# Nanobody designs against fructose-1,6-bisphosphatase

Target, fructose-1,6-bisphosphatase from leotiomyceta (possibly a single domain): MRIPKKRAIYSVNEGNSHYWEDSTKEYFNSLKHPQDDGKPYSARYIGSMVADAYRTLLYGGIFAYPADKKSPKGKLRILYECAPMAMVFENAGGQAVNSKMQRMLEVVPESIHDRSGIYLGSHDEVEKVKLFHK

Starting nanobody (both chains numbered sequentially): QVQLVESGGGLVQAGGSLRLSCAASGRTRNIIFEGWFRQAPGKEREFVAVVELPDGITDYAHSVKGRFTISRDNAKNTVYLQMNSLKPEDTAVYYCAVLQMGSSGEVYLYWGQGTQVTVSS

Every structure and effect on binding described here is computed rather than measured.

1. The first design makes the swaps I32V, I57L and G105A in the nanobody. I32 in CDR1 rests against target I46, while I57 in CDR2 and G105 in CDR3 graze target R44 and S48, respectively. Predicted binding is about unchanged, so the starting design is kept. The new residues make the same contacts, probably because the swaps are chemically mild.

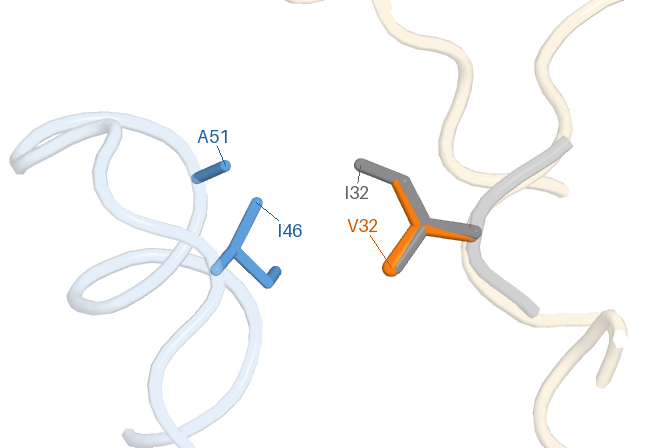
I32V near target I46 and A51, with the old side chain gray, the new one orange and target residues blue. Dashes in these pictures mark polar contacts in a single prediction; only those that persist from model to model count as bonds in the text.

2. Next come F33R, V50L and V107A. Binder F33 (CDR1) touches target R55, L58 and Y59, binder V50 (CDR2) touches target Y59, and V107 (CDR3) meets target V50 and A51. This design is predicted to bind much more weakly. It cannot be placed reliably on the target, so explanations are tentative, but arginine may suit a partly nonpolar patch beside target R55 poorly.

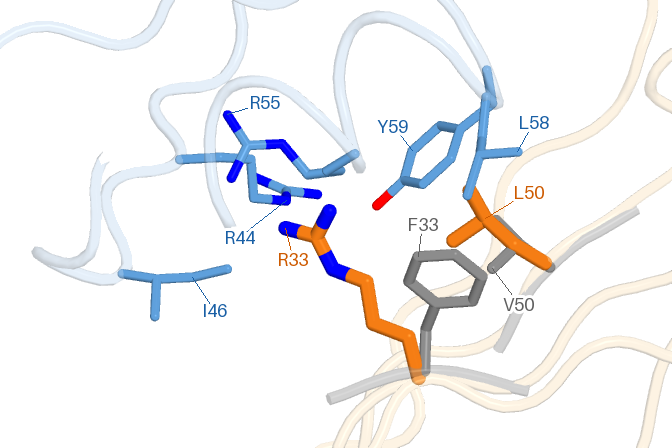
F33R and V50L overlaid on the earlier pose, near target R55, L58 and Y59.

3. This design combines V50A, E52Q, D59T and L109M. In CDR2, V50 and E52 contact target Y59, and E52 and D59 form salt bridges with target R44 and R7. L109 (CDR3) lies against target Y54 and L58. Predicted binding is far weaker. No dependable placement emerges, plausibly because both arginines lose their charged partners.

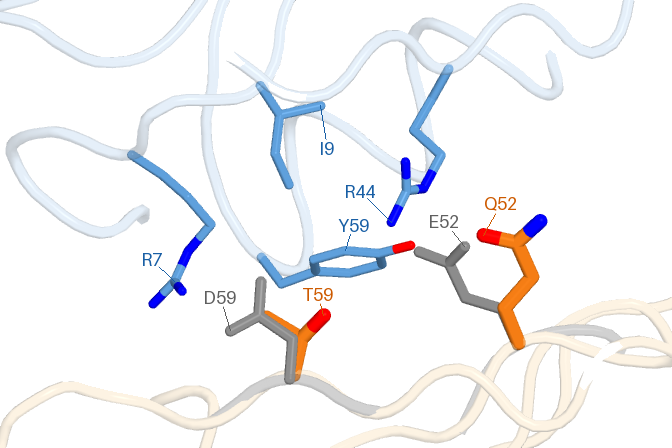
E52Q and D59T overlaid on the earlier pose, near target R7 and R44.

4. I32L, F33L, L99Y and L109N alter the CDR1 contacts with target I46, R55, L58 and Y59 and the CDR3 contacts with target Y54 and L58. The nanobody is predicted to bind much more weakly, in an uncertain orientation. A bulky tyrosine and a polar asparagine may substitute poorly for two leucines against the target helix.

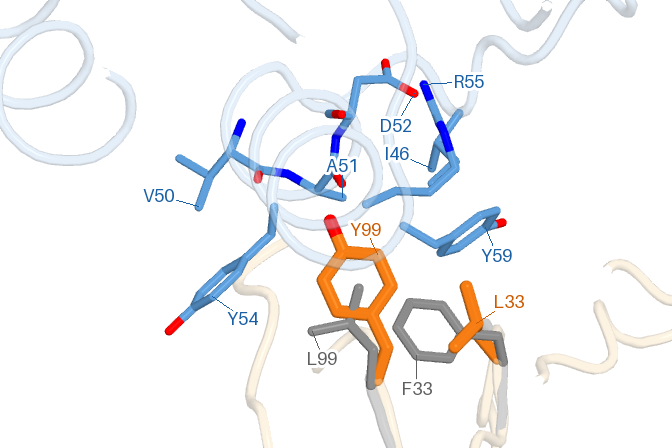
L99Y and F33L overlaid on the earlier pose, near target Y54, R55 and Y59.

5. E52Y, G105R and L109F replace an acid paired with target R44, a glycine skimming target S48 and a leucine against target Y54 and L58. Much weaker binding is predicted. The new contacts are unclear, but a lost charge pair and three larger side chains could spoil the fit.

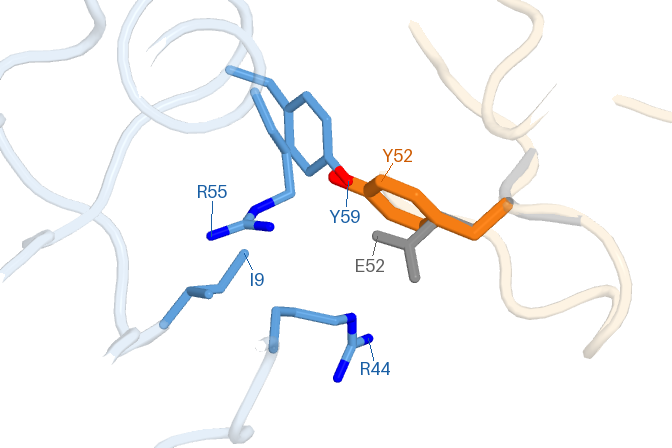
E52Y overlaid on the earlier pose, near target R44 and Y59.

6. The swaps are E34T, I57W and M101L. E34 (CDR1) has no lasting contact, I57 grazes target R44, and M101 (CDR3) brushes target I46, S48 and A51. The design is predicted to bind much more tightly and becomes the best design so far. W57 spreads across target I9, S42, R44 and Y59, and binder D55 gains a salt bridge to target R44, while E52 keeps its bridge but loses its packing there. Framework R45 replaces binder E44 against target M1. The broad tryptophan ring probably covers surface that isoleucine and leucine miss, although its effect is not isolated.

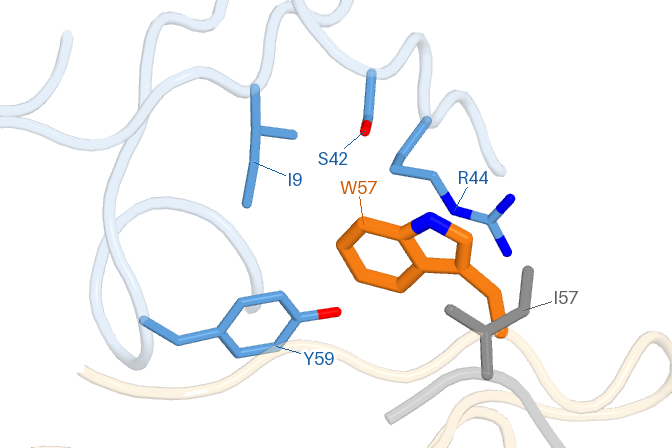
I57W with target I9, S42, R44 and Y59.

7. Applied to design 6, D55Y, D59F and L101K replace the acids bridging to target R44 and R7 and a leucine just reaching target S48. The result is predicted to bind far more weakly. Its placement is unreliable, perhaps because neutral rings cannot replace those salt bridges.

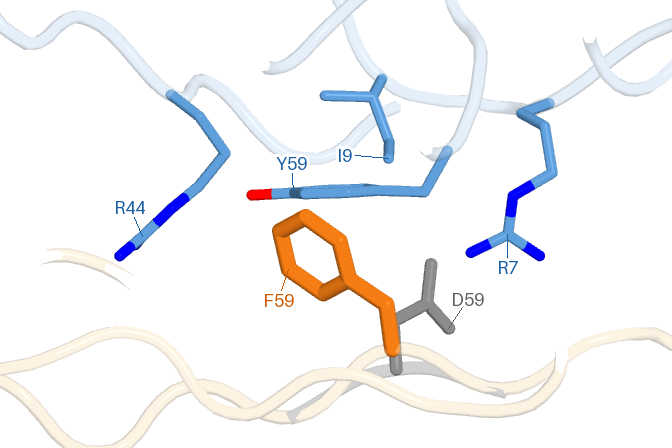
D59F overlaid on the earlier pose, near target R7, I9 and Y59.

8. I32Y, F33L and D59E change the isoleucine on target I46, the ring on target R55, L58 and Y59, and the acid paired with target R7. Tighter binding is predicted, making this the best design so far. Y32 still meets target I46, L33 retains target Y59, and framework R45 leaves target M1. E59 keeps the salt bridge and also lies along target R7. Glutamate's extra reach may help, but any of the three swaps could contribute.

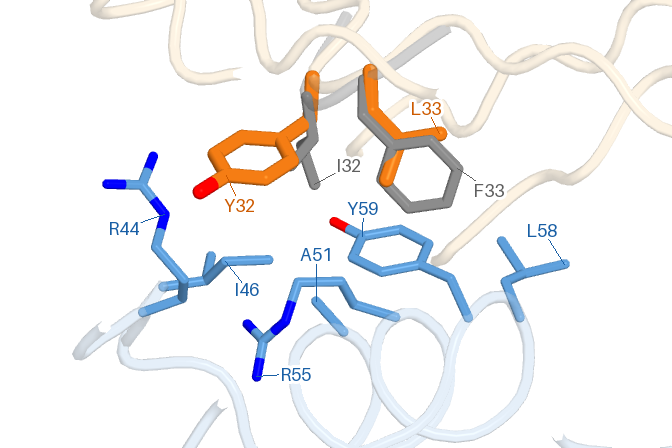
F33L and I32Y with target I46, R55, L58 and Y59.

9. Design 8 receives E52I, G105L, V107R and L109A. E52 bonds to target R44 and Y59, G105 skims target S48, and V107 and L109 together cover target V50, A51, Y54 and L58. Predicted binding weakens sharply, leaving no trustworthy arrangement. Losing the acid and putting a charge on a nonpolar patch are both plausible causes.

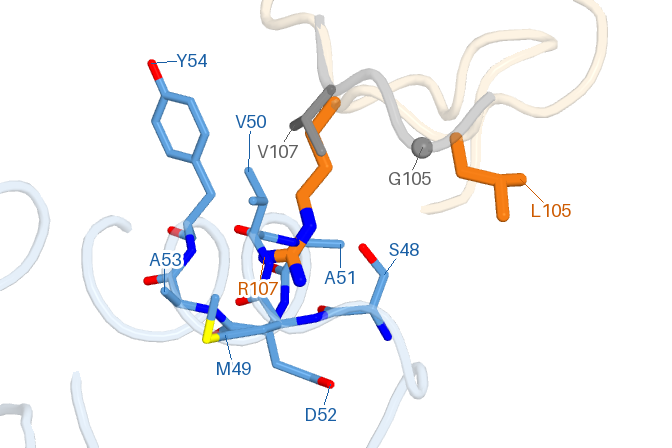
V107R and G105L overlaid on the earlier pose, near target S48, V50, A51 and Y54.

10. L33V, E59H and L101P affect a contact with target Y59, the bridge to target R7 and light contacts with target I46 and A51. This combination is predicted to bind much more weakly. Its geometry is uncertain, but mostly neutral histidine probably pairs poorly with arginine, and proline may distort CDR3.

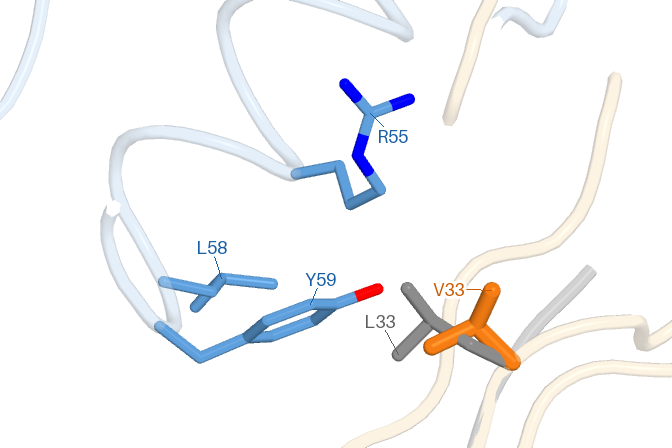
L33V overlaid on the earlier pose, near target R55, L58 and Y59.

11. Here the swaps are L33A, D55G and L101D. L33 touches target Y59, D55 pairs with target R44, and L101 brushes target I46 and A51. Far weaker binding is expected, with no reliable placement. The design may suffer from losing both nonpolar surface and a salt bridge.

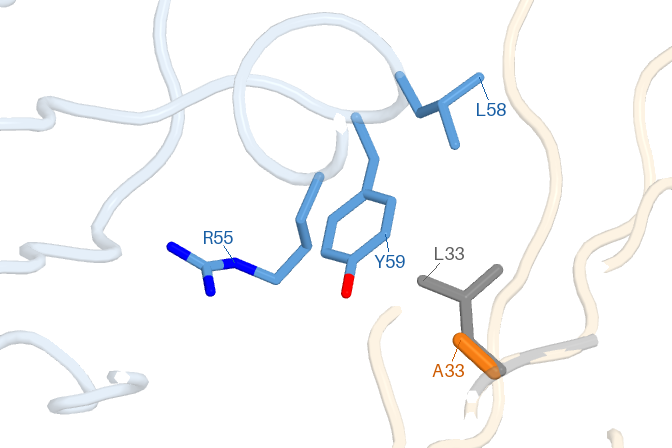
L33A overlaid on the earlier pose, near target R55, L58 and Y59.

12. E52P, D55E and W57F all lie in CDR2. Both acids pair with target R44, and W57 covers target I9, S42, R44 and Y59. The nanobody is predicted to bind much more weakly. Its contacts cannot be assigned, though proline removes a charge and may bend the loop, and the smaller ring may cover less.

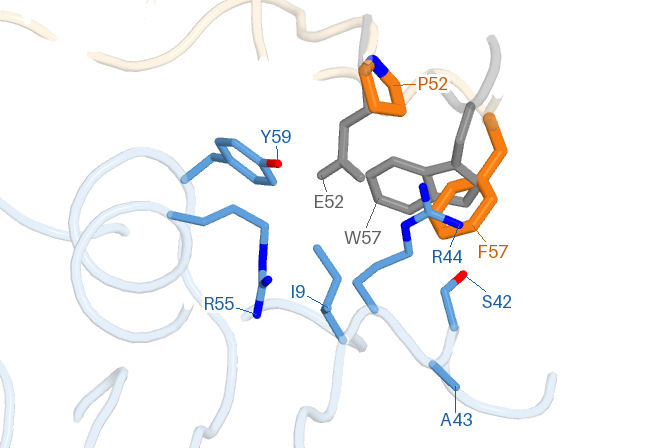
W57F and E52P overlaid on the earlier pose, near target I9, S42, R44 and Y59.

13. This design carries P54S and T58I in CDR2 and L101M and Y108H in CDR3. Only L101 has even light steady contact, with target I46 and A51. It is predicted to bind more tightly and becomes the best design so far. The restored M101 settles against target A51, as does Y32, which also hydrogen-bonds to that residue's backbone. S54 grazes target R44 and framework F47 gains target P4, while W57 leaves target I9 and Y59 and E59 holds target R7 by its salt bridge alone. A closer fit around target A51 may explain the gain, which cannot be assigned to one swap.

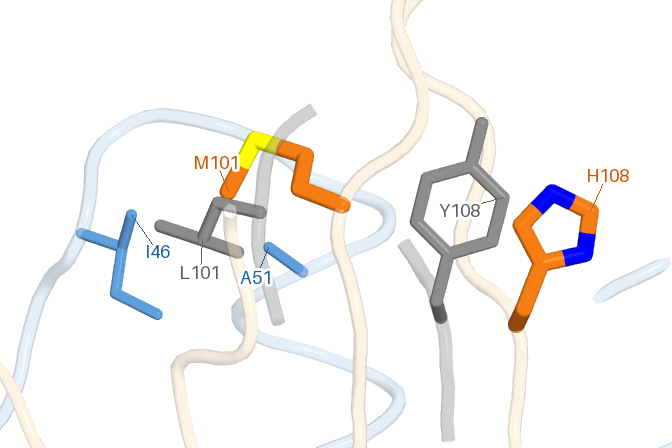
L101M and Y108H with target I46 and A51.

14. Y32K, L33S and E59R are made in design 13. Y32 engages target I46 and A51, L33 touches target R55 and Y59, and E59 bridges to target R7 while touching target I9 and Y59. Binding is predicted to be much weaker. The orientation is unresolved, but the new arginine may repel target R7, and CDR1 probably loses packing.

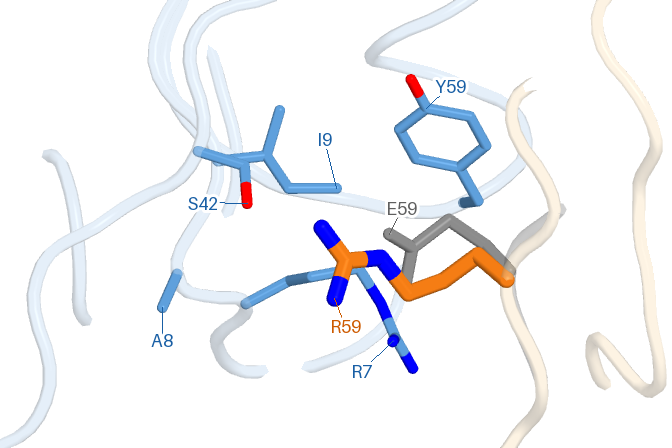
E59R overlaid on the earlier pose, near target R7, I9 and Y59.

15. L99P, G105R and L109I are confined to CDR3. Both leucines touch target L58, L99 also meets target Y54, and G105 skims target V50. This design is predicted to bind far more weakly, without a dependable placement. Proline may disturb the base of the loop, though the other swaps could matter too.

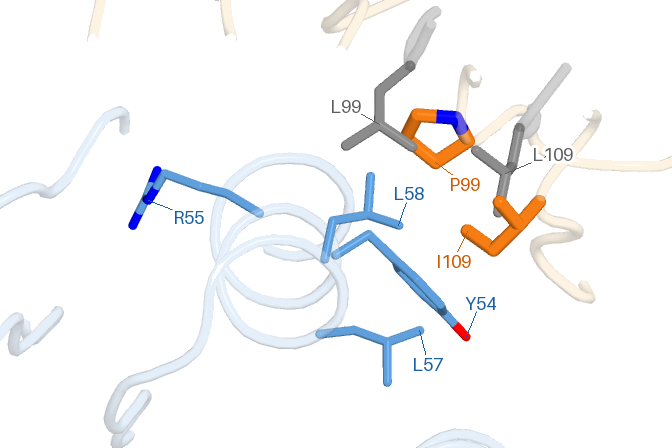
L99P and L109I with target Y54 and L58.

16. Next are W57G, I58L and E59D. W57 lies on target S42 and R44, I58 has no lasting contact, and E59 meets target R7, I9 and Y59. Much weaker binding is predicted. G57 hardly reaches target R44, while D59 keeps the salt bridge but loses target I9. Binder F37 and E52 gain packing against target M1 and R44, respectively. Removing the large ring seems the likeliest cost.

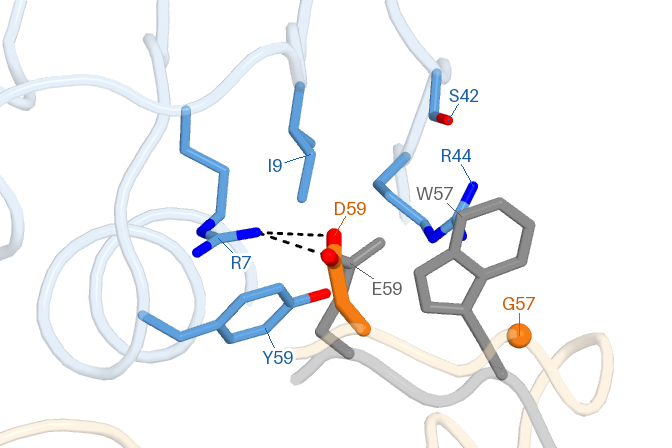
E59D and W57G with target R7, I9, S42 and R44.

17. W57S, E59D and V107W change the ring on target S42 and R44, the acid at target R7, and the valine on target V50, A51 and Y54. The design is predicted to bind much more weakly. S57 hydrogen-bonds to target R44 and D59 keeps the bridge. W107 meets target I46 and A51, and Y32 loses its hold on target A51. New framework contacts with target M1 and L58 apparently cannot offset the missing ring and possible crowding of Y32.

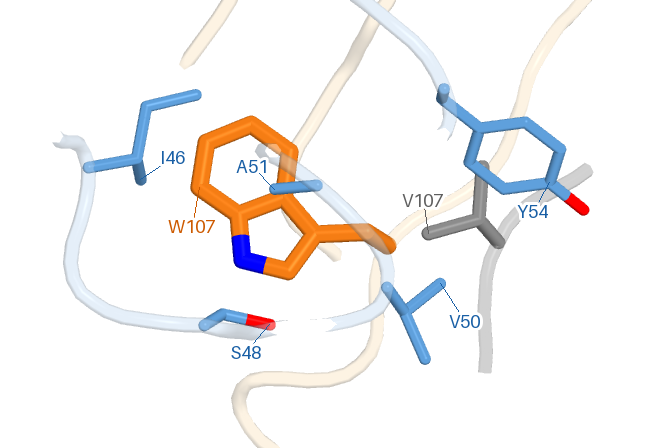
V107W with target I46, V50, A51 and Y54.

18. The swaps are L33H, E52R and S54N. L33 and E52 both touch target R55 and Y59, and E52 bridges to target R44, which S54 grazes. Predicted binding is far weaker. No reliable arrangement emerges, plausibly because a positive charge now faces two target arginines.

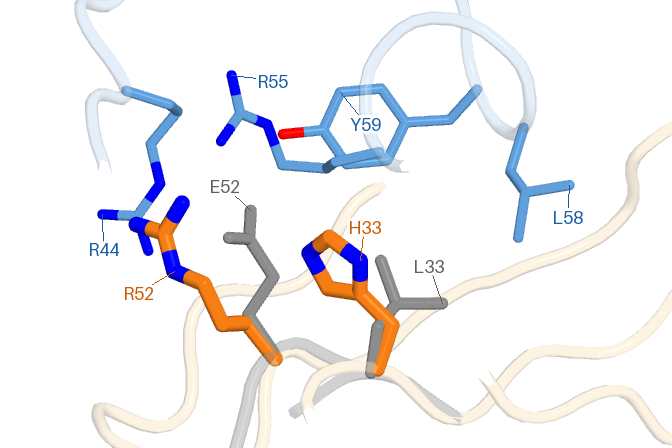
E52R and L33H overlaid on the earlier pose, near target R44, R55 and Y59.

Design 13 is the best overall and is predicted to bind much more tightly than the start, with a confidently modelled interface. It carries I32Y, F33L, E34T, P54S, I57W, T58I, D59E and Y108H.

Final sequence: QVQLVESGGGLVQAGGSLRLSCAASGRTRNIYLTGWFRQAPGKEREFVAVVELSDGWIEYAHSVKGRFTISRDNAKNTVYLQMNSLKPEDTAVYYCAVLQMGSSGEVHLYWGQGTQVTVSS

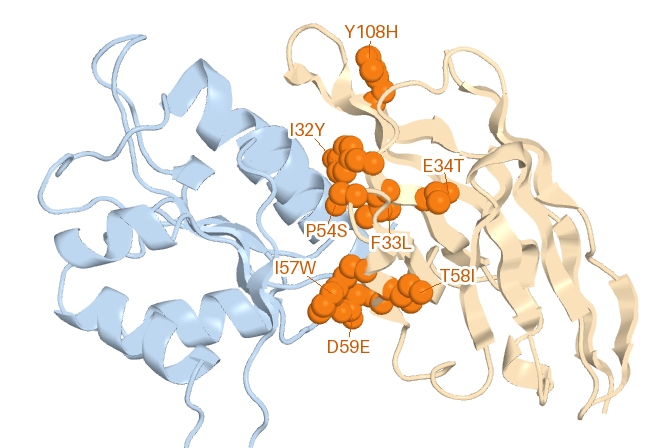
The final complex, with the target pale blue, the binder pale orange and side chains that differ from the start as orange spheres.

The predictions favor an acidic CDR2, with binder E52 and D55 paired to target R44 and E59 to target R7, plus a broad ring, W57, over target S42 and R44. Along the target's helical stretch from V50 to Y59, they favor nonpolar binder side chains: L33, V50, L99, M101, V107 and L109. Binder Y32 adds a ring against target I46 and a hydrogen bond to the backbone of target A51, while framework E44, R45, F47 and Y60 hold the target's N-terminal loop.

The predictions disfavor neutralizing or reversing the CDR2 acids, shrinking W57, placing charged or polar side chains at binder position 33, and putting arginine or tryptophan at 107. Because every design combines several swaps, these preferences for single positions remain inferences.